User: A glutamate juts from a helix of my target, an integration host factor-like helix-two turn-helix domain-containing protein from Actinomycetota. How does my antibody Fv meet that surface?

Target: MESTNTDMEVVAQLRASRVAAVLESSRGNVASVLNASPDSYEAQVYVVKLLDVSPRLGKVAGRRLMAEIGIEPLLRVRDLTDSQRLALIGVVENPR

Starting design: VH: QVQLVQSGAEVKKPGASVKVSCKASGYTSTSGLSHWVRQAPGQGLEWMGRIIVSWDLTKYAPRLQDRVTMTRDTSTSTVYMELSSLRSEDTAVYYCARRVVDKYNPYVYLFYWGQGTTVTVSS VL: DVVMTQSPLSLPVTLGQPASISCKSSQSLLLSNGYNYLNWFQQRPGQSPRRLIYKGSNRDSGVPDRFSGSGSGTDFTLKISRVEAEDVGVYYCMQDKYQPDTFGQGTRLEIK

Here is the predicted structure of the unmutated complex.
């Protein structure tokens, strides 16, 4: 059985990747996180958390957008369909 | 609940354009994701594109991208689909459809359809 | 584009008997959340389509429980446990995982 240090290292990497993803979104780079590989640690972040901190959207606009596209409130980036991902990216890269 | 009412039937000549309207009423009439789907006589359904109403954000099927435009007027709760350079193969029933999230359960969404608009393209 | 292939294309059924419609996709519709992005629609003669099933197996509001969806990945089935006269029409599968959204060719269900 692997040591508890290995398990703690994975947990620490997950936390750091989620923090970095949220930070990237807060800097306006949410599209790069939305395009993250489904296997990556950053793709485990909730879409709602990314949109909450996005300077283009924020909590009200971001959550309304998720409802309009049909994205469940606790959906992770890795679980976005191509259709949902394209719609999110279209909004955040071309706000109106 | 949402109700979608479309404009009436149209007869057009080849080369003309048609603009079909779809008026929404109900608790989500100014928001949501609106699809357009068409059905040629005796044929199946073809997705034409969608508009995210609040954001005026469109995406069109690649086959129709050059000829289709979807717009909205939030003051009248209406979305429009315009198809230009009409051909006889564009003869079809044109449907609008709206996906909305259930008011009380955000994990459930509802799918409403308009009644359809027949567009006939003939010489 | 993701190709959706239905079989059979014509399905005559005796009232009260079960019916089964197959839909196969050219790409997997399954995501890691366990959902399959496959929908089933019914179009009765002269009417607009109506969604029956979403996310592979979830019945839409107001859809009778004699309709069920099953399958995963690329292979999906719509079943009607006991066909009623009101079930006459054309049934379409549709995927919404990949753009453009694509439909199967339709399966016409008729009463013998």
């Amino acid at each position: 059985m692997e040591s508890t240090n290995t398990d703690m290292e994975v947990v620490a990497q997950l936390r750091a990747s989620r923090v970095a993803a949220v930070l990237e979104s807060s800097r306006g780079n949410v599209a790069s996180v939305l395009n993250a590989s489904p296997d990556s640690y950053e793709a485990q972040v909730y879409v709602v958390k990314l949109l909450d901190v996005s300077p283009r959207l924020g909590k009200v606009a971001g959550r309304r957008l998720m409802a309009e596209i049909g994205i469940e409130p606790l959906l992770r980036v890795r679980d976005l369909t191509d259709s949902q991902r394209l719609a999110l990216i279209g909004v955040v890269e071309n706000p109106r | 609940q949402v109700q979608l009412v479309q404009s009436g039937a149209e007869v057009k000549k080849p080369g003309a354009s048609v603009k079909v309207s779809c008026k929404a009423s109900g608790y989500t009439s100014t928001s949501g994701l609106s699809h357009w789907v068409r059905q040629a006589p005796g044929q199946g359904l073809e997705w034409m594109g969608r508009i995210i109403v609040s954001w005026d954000l469109t995406k069109y099927a690649p086959r129709l991208q050059d000829r289709v435009t979807m717009t909205r007027d939030t003051s009248t709760s209406t979305v429009y689909m315009e198809l230009s350079s009409l051909r006889s193969e564009d003869t079809a029933v044109y449907y609008c459809a709206r996906r909305v999230v259930d008011k009380y359960n955000p994990y459930v969404y509802l799918f409403y359809w308009g009644q359809g608009t027949t567009v006939t393209v003939s010489s | 584009d993701v190709v959706m292939t239905q079989s059979p294309l014509s399905l005559p059924v005796t009232l009260g008997q079960p019916a089964s419609i197959s839909c196969k996709s050219s790409q997997s519709l399954l995501l890691s959340n366990g959902y399959n992005y496959l929908n089933w629609f019914q179009q009765r003669p002269g009417q607009s389509p109506r969604r029956l099933i979403y996310k592979g197996s979830n019945r839409d509001s107001g859809v009778p429980d004699r309709f069920s969806g099953s399958g995963s990945g690329t292979d999906f089935t719509l079943k009607i446990s006991r066909v009623e006269a009101e079930d006459v029409g054309v049934y379409y599968c549709m995927q919404d995982k990949y753009q453009p959204d694509t439909f199967g060719q339709g399966t016409r269900l008729e009463i013998k």

Expert: Nothing here is measured in a lab: structures are predicted, and each effect is judged by how a model rates the interface. Numbering runs sequentially along each chain, without an antibody scheme.

That glutamate, target Glu68, takes hydrogen bonds from heavy-chain Ser54 and Trp55. The heavy chain also covers nearby hydrophobic residues, while the light chain faces target Glu72, Asp79 and Asp82.

User: With that as the parent sequence, what does light-chain tyrosine 98 to isoleucine do?

Expert: It is a predicted loss. In CDR-L3, Tyr98 rests against target Asp82, and the variant has no reliable placement on the target. A branched side chain may be a poor substitute for the flat ring.

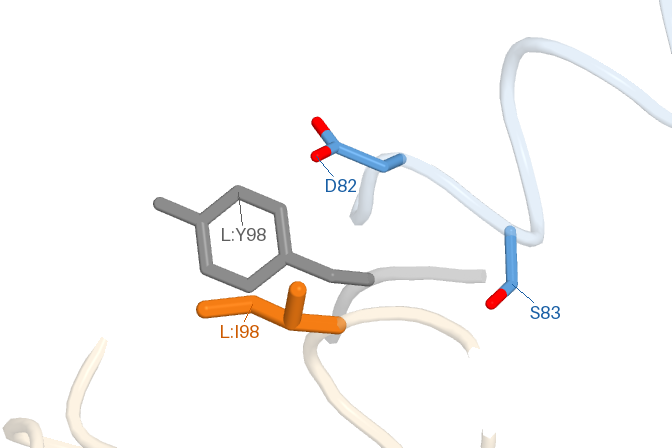
Light-chain tyrosine 98 to isoleucine, with the old side chain gray, the new one orange, and target Asp82 and Ser83 blue. Only one of the repeated predictions is pictured each time, with dashes for its possible hydrogen bonds; only those that persist from model to model count as bonds in the text.

User: And heavy-chain glycine 32 to tyrosine with aspartate 56 to tryptophan?

Expert: The pair ranks worse. Gly32 in CDR-H1 only grazes target Glu68, as Asp56 in CDR-H2 does target Arg96. Large rings might crowd these loops, but the variant's pose is uncertain and neither mutation is isolated.

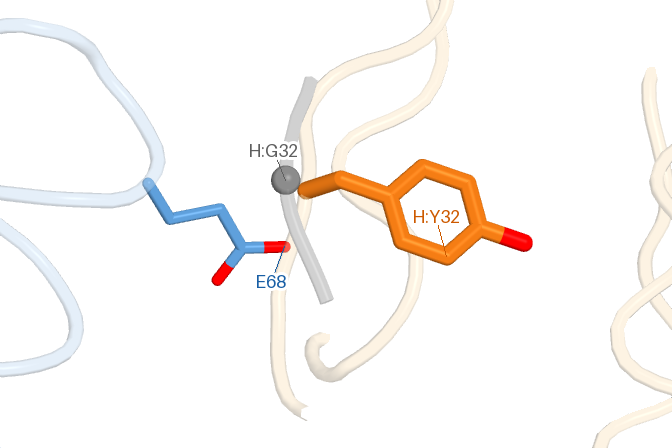
Heavy-chain glycine 32 to tyrosine, beside target Glu68.

User: What about heavy-chain arginine 99 to threonine?

Expert: That is a large predicted loss. Arg99 in CDR-H3 hydrogen-bonds to the backbone of target Ile69. Threonine is probably too short to reach it, and no dependable complex emerges.

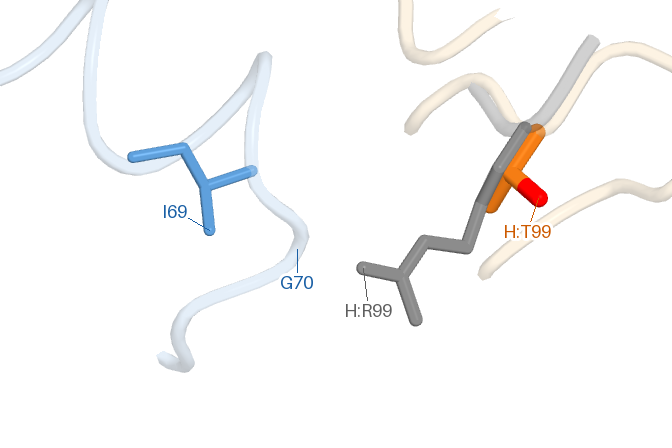
Heavy-chain arginine 99 to threonine, with target Ile69 and Gly70.

User: Heavy-chain isoleucine 52 to lysine?

Expert: It scores far below the parent sequence. Ile52 in CDR-H2 makes a hydrophobic contact with target Ile69. Burying a charge there is plausibly costly, though the variant's geometry is unresolved.

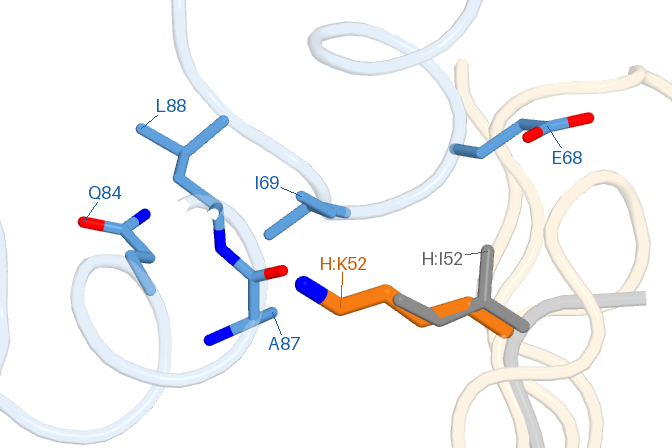
Heavy-chain isoleucine 52 to lysine, overlaid on the parent pose near target Glu68, Ile69 and Ala87.

User: How does heavy-chain arginine 99 to alanine fare with light-chain leucine 31 to histidine?

Expert: This variant ranks far worse. Alanine cannot supply the arginine's bond to target Ile69, and histidine replaces a CDR-L1 leucine lying against target Thr81. Either could contribute, and there is no trustworthy pose to inspect.

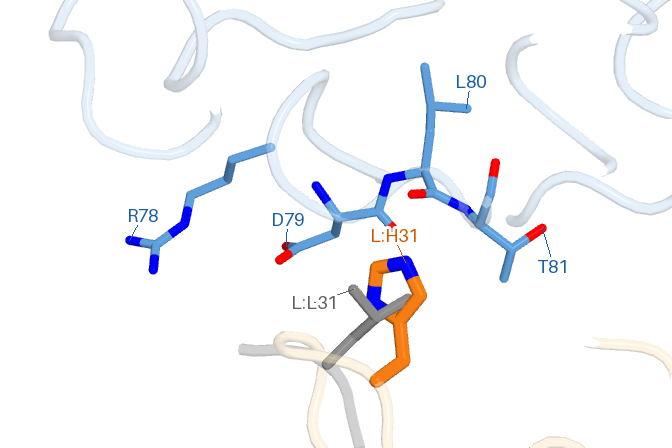
Light-chain leucine 31 to histidine, near target Asp79 and Thr81.

User: Take heavy-chain leucine 57 to phenylalanine plus light-chain glutamine 99 to proline.

Expert: Together they are predicted to be neutral, so the parent sequence stays. In CDR-H2, Phe57 keeps the leucine's contacts with target Gly90 and Val91 but loses Ala87. In CDR-L3, Pro99 retains target Ser83 and Leu86 and adds Asp82. These shifts may offset each other.

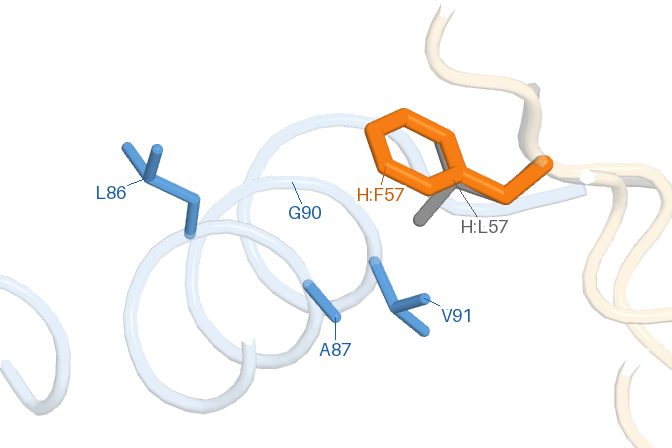
Heavy-chain leucine 57 to phenylalanine, with target Ala87, Gly90 and Val91.

User: What follows from light-chain serine 32 to isoleucine and lysine 97 to arginine?

Expert: The combination is predicted to be deleterious. Isoleucine lacks the hydroxyl that Ser32 offers target Asp79. Lys97 touches target Thr81 and bonds through its backbone to Asp82 and Ser83. Arginine could preserve such bonds, but the model is too unsure of the complex to show this.

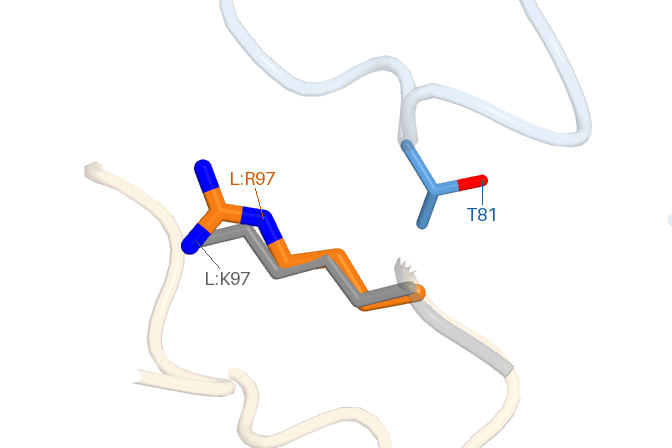
Light-chain lysine 97 to arginine, beside target Thr81.

User: And light-chain asparagine 33 to lysine?

Expert: It scores below the parent sequence. Asn33 in CDR-L1 nestles against target Asp79 with a backbone hydrogen bond. The variant cannot be placed reliably, but compact shape may matter more here than opposite charge.

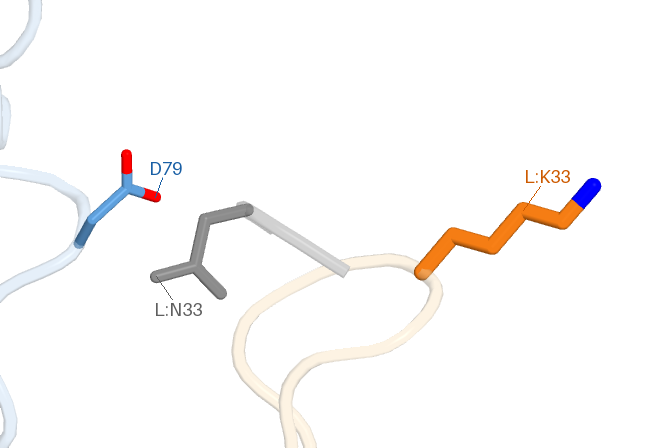
Light-chain asparagine 33 to lysine, overlaid on the parent pose at target Asp79.

User: What about heavy-chain aspartate 56 to glycine with valine 101 to lysine?

Expert: The predicted loss is large. Asp56 merely brushes target Arg96, whereas Val101 in CDR-H3 sits on target Ala67. A long, charged lysine may suit that small nonpolar spot poorly, although the mutations are not separated and the pose is doubtful.

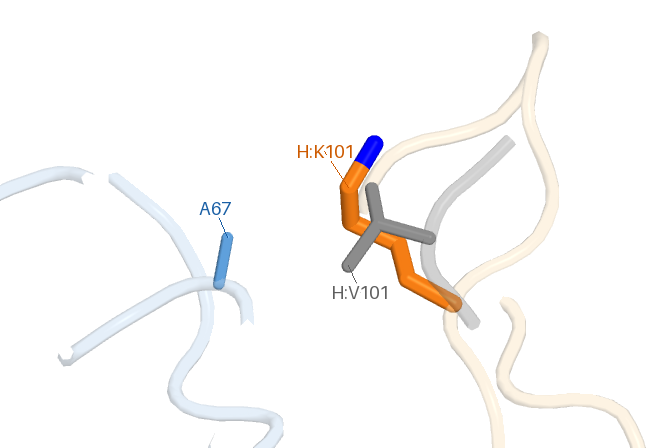
Heavy-chain valine 101 to lysine, beside target Ala67.

User: How does heavy-chain arginine 99 to tyrosine compare?

Expert: It ranks worse than the parent sequence, with no settled pose. Tyrosine, like threonine, can donate a hydrogen bond, but presumably neither reproduces arginine's flexible reach toward target Ile69, and both lack its charge.

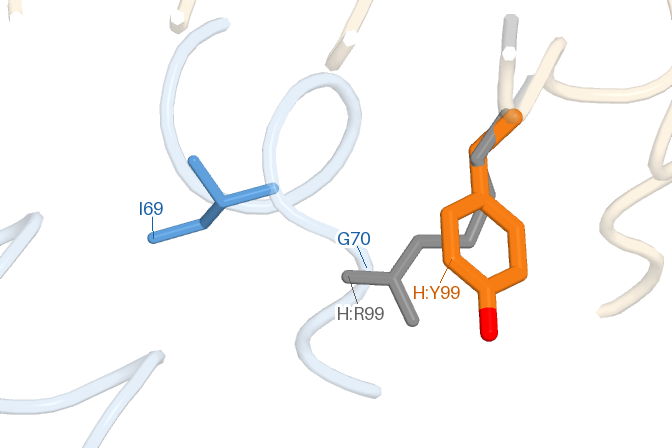
Heavy-chain arginine 99 to tyrosine, with target Ile69 and Gly70.

User: And heavy-chain aspartate 56 to glycine with light-chain glutamine 99 to phenylalanine?

Expert: This is a predicted gain, and the variant becomes the parent sequence. Gln99 touches target Ser83 and Leu86; Phe99 keeps Leu86 and adds a backbone hydrogen bond to Asp82. Gly56 has no consistent contact. Elsewhere, light-chain Ser32 gains bonds to target Arg78 and Asp79, while heavy-chain Trp55 loses its bond to target Glu68.

The ring may suit the leucine, and dropping an aspartate may help against an acidic target, but neither mutation can take sole credit.

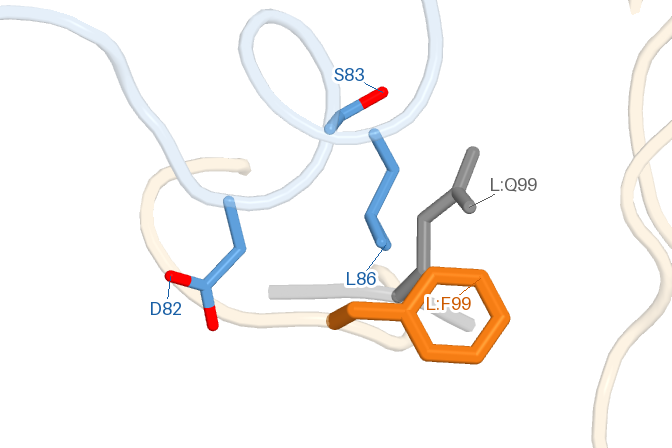
Light-chain glutamine 99 to phenylalanine, with target Asp82, Ser83 and Leu86.

User: What does heavy-chain leucine 57 to valine do?

Expert: It scores above the parent sequence and is carried forward. Valine covers target Gly90 and Val91 just as leucine does, while heavy-chain Arg50 and Lys59 now reach target Ala87 and Leu86, respectively. The shorter side chain perhaps lets its neighbours settle against the helix.

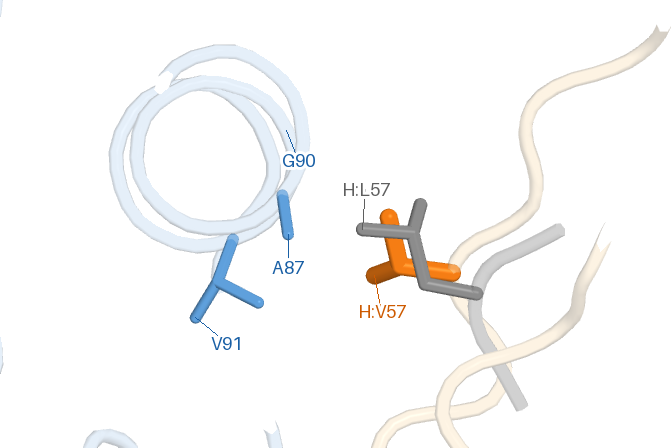
Heavy-chain leucine 57 to valine, with target Ala87, Gly90 and Val91.

User: Light-chain leucine 31 to aspartate?

Expert: That is predicted to be deleterious. In this parent sequence Leu31 leans on target Asp79, so aspartate brings like charges together, probably causing repulsion. Some contacts form elsewhere, but light-chain Ser32 loses its bond to target Arg78, and heavy-chain Trp55 leaves target Leu65.

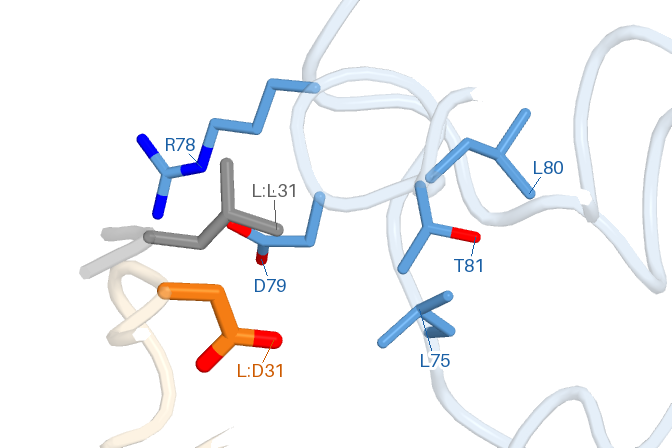
Light-chain leucine 31 to aspartate, near target Arg78 and Asp79.

User: And light-chain leucine 31 to alanine?

Expert: It ranks about level and is not kept. Alanine hardly reaches target Asp79, while light-chain Tyr35 picks up target Glu72. Leucine's bulk seems dispensable, which supports charge as the trouble with aspartate.

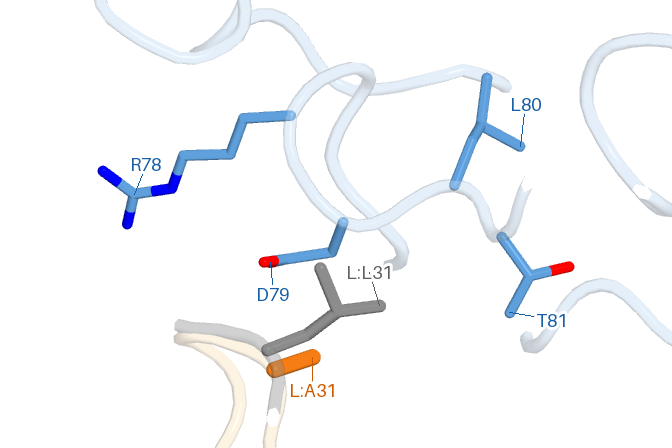
Light-chain leucine 31 to alanine, near target Arg78 and Asp79.

User: Consider heavy-chain glycine 32 to alanine with serine 54 to tyrosine.

Expert: The variant scores far below the parent sequence. Gly32 and Ser54 both make backbone hydrogen bonds to target Glu68, and the serine hydroxyl joins in. Added bulk at either position could disrupt this close fit, though no reliable pose shows how.

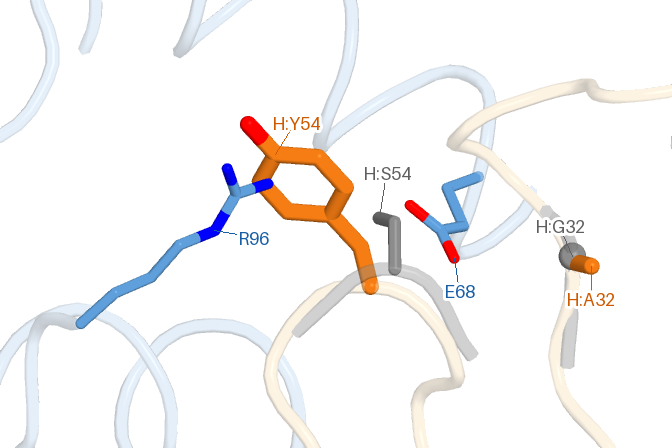
Heavy-chain serine 54 to tyrosine and glycine 32 to alanine, overlaid on the parent pose near target Glu68 and Arg96.

User: What about heavy-chain serine 54 to arginine with tryptophan 55 to threonine?

Expert: They bring a large predicted loss. Gone are the hydroxyl bonded to target Glu68 and the ring spanning target Leu57, Leu65, Val91 and Arg96. The complex is poorly defined, and any attraction between arginine and the glutamate apparently fails to compensate.

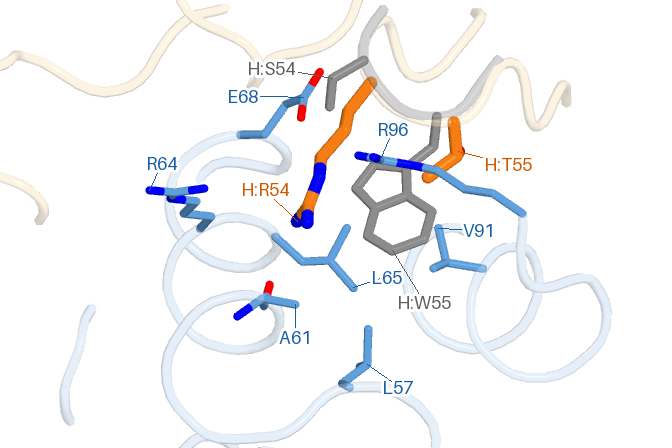
Heavy-chain tryptophan 55 to threonine and serine 54 to arginine, overlaid on the parent pose near target Leu65, Glu68 and Val91.

User: And heavy-chain tryptophan 55 to threonine alone?

Expert: It also ranks far worse, without a convincing pose, so this mutation suffices for a large predicted loss. Threonine is likely too small to cover the hydrophobic patch beneath the indole.

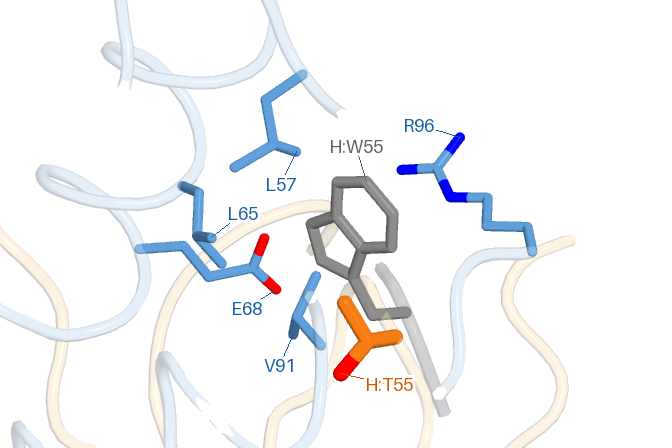
Heavy-chain tryptophan 55 to threonine, overlaid on the parent pose near target Leu57, Leu65 and Val91.

User: How does light-chain lysine 97 to arginine fare alone?

Expert: It is predicted to be neutral and is not adopted. The backbone bond to target Asp82 persists, although light-chain Asp101 loses its bond to target Ser83. This hints that replacing light-chain Ser32 drives the earlier paired loss, but the parent sequence differs.

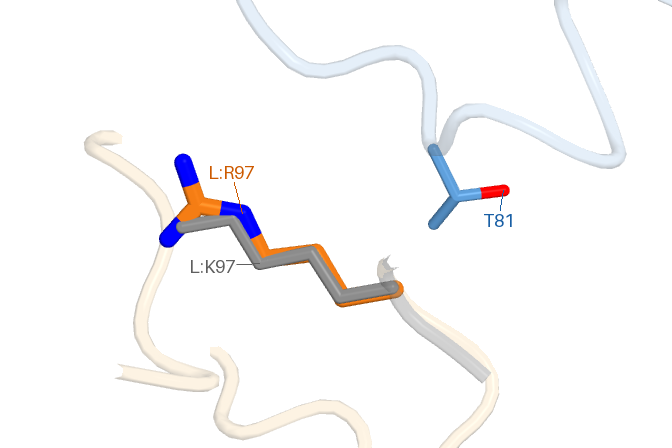
Light-chain lysine 97 to arginine, with target Thr81.

User: Which design ranks best overall?

Expert: The one carrying heavy-chain aspartate 56 to glycine, heavy-chain leucine 57 to valine and light-chain glutamine 99 to phenylalanine. It ranks far better than the start, with a confidently predicted interface.

Its sequence: VH: QVQLVQSGAEVKKPGASVKVSCKASGYTSTSGLSHWVRQAPGQGLEWMGRIIVSWGVTKYAPRLQDRVTMTRDTSTSTVYMELSSLRSEDTAVYYCARRVVDKYNPYVYLFYWGQGTTVTVSS VL: DVVMTQSPLSLPVTLGQPASISCKSSQSLLLSNGYNYLNWFQQRPGQSPRRLIYKGSNRDSGVPDRFSGSGSGTDFTLKISRVEAEDVGVYYCMQDKYFPDTFGQGTRLEIK

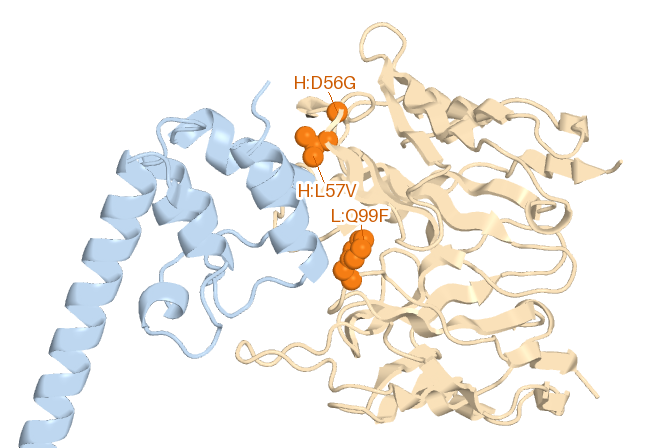
The whole final complex, with the target pale blue, the binder pale orange and side chains that differ from the start as orange spheres.

User: What does this target want from a binder?

Expert: On the heavy chain, the predictions favor tryptophan at 55 over the target's hydrophobic patch, nonpolar Ile52, compact Val57, and probably small residues at 32 and 54 to hydrogen-bond with target Glu68. Heavy-chain Arg99 outranks every replacement tried, although the final contacts do not explain why.

On the light chain, they favor Asn33 and probably Ser32 as small polar partners for target Asp79, along with Phe99 against target Leu86, tested only together with heavy-chain Gly56. Light-chain position 31 tolerates alanine, and 97 tolerates arginine.

They disfavor shrinking heavy-chain Trp55, crowding target Glu68 and placing an acid beside target Asp79. Nor is positive charge a general answer to this acidic site: lysine is a predicted loss at heavy-chain 52, at light-chain 33 and, within a pair, at heavy-chain 101.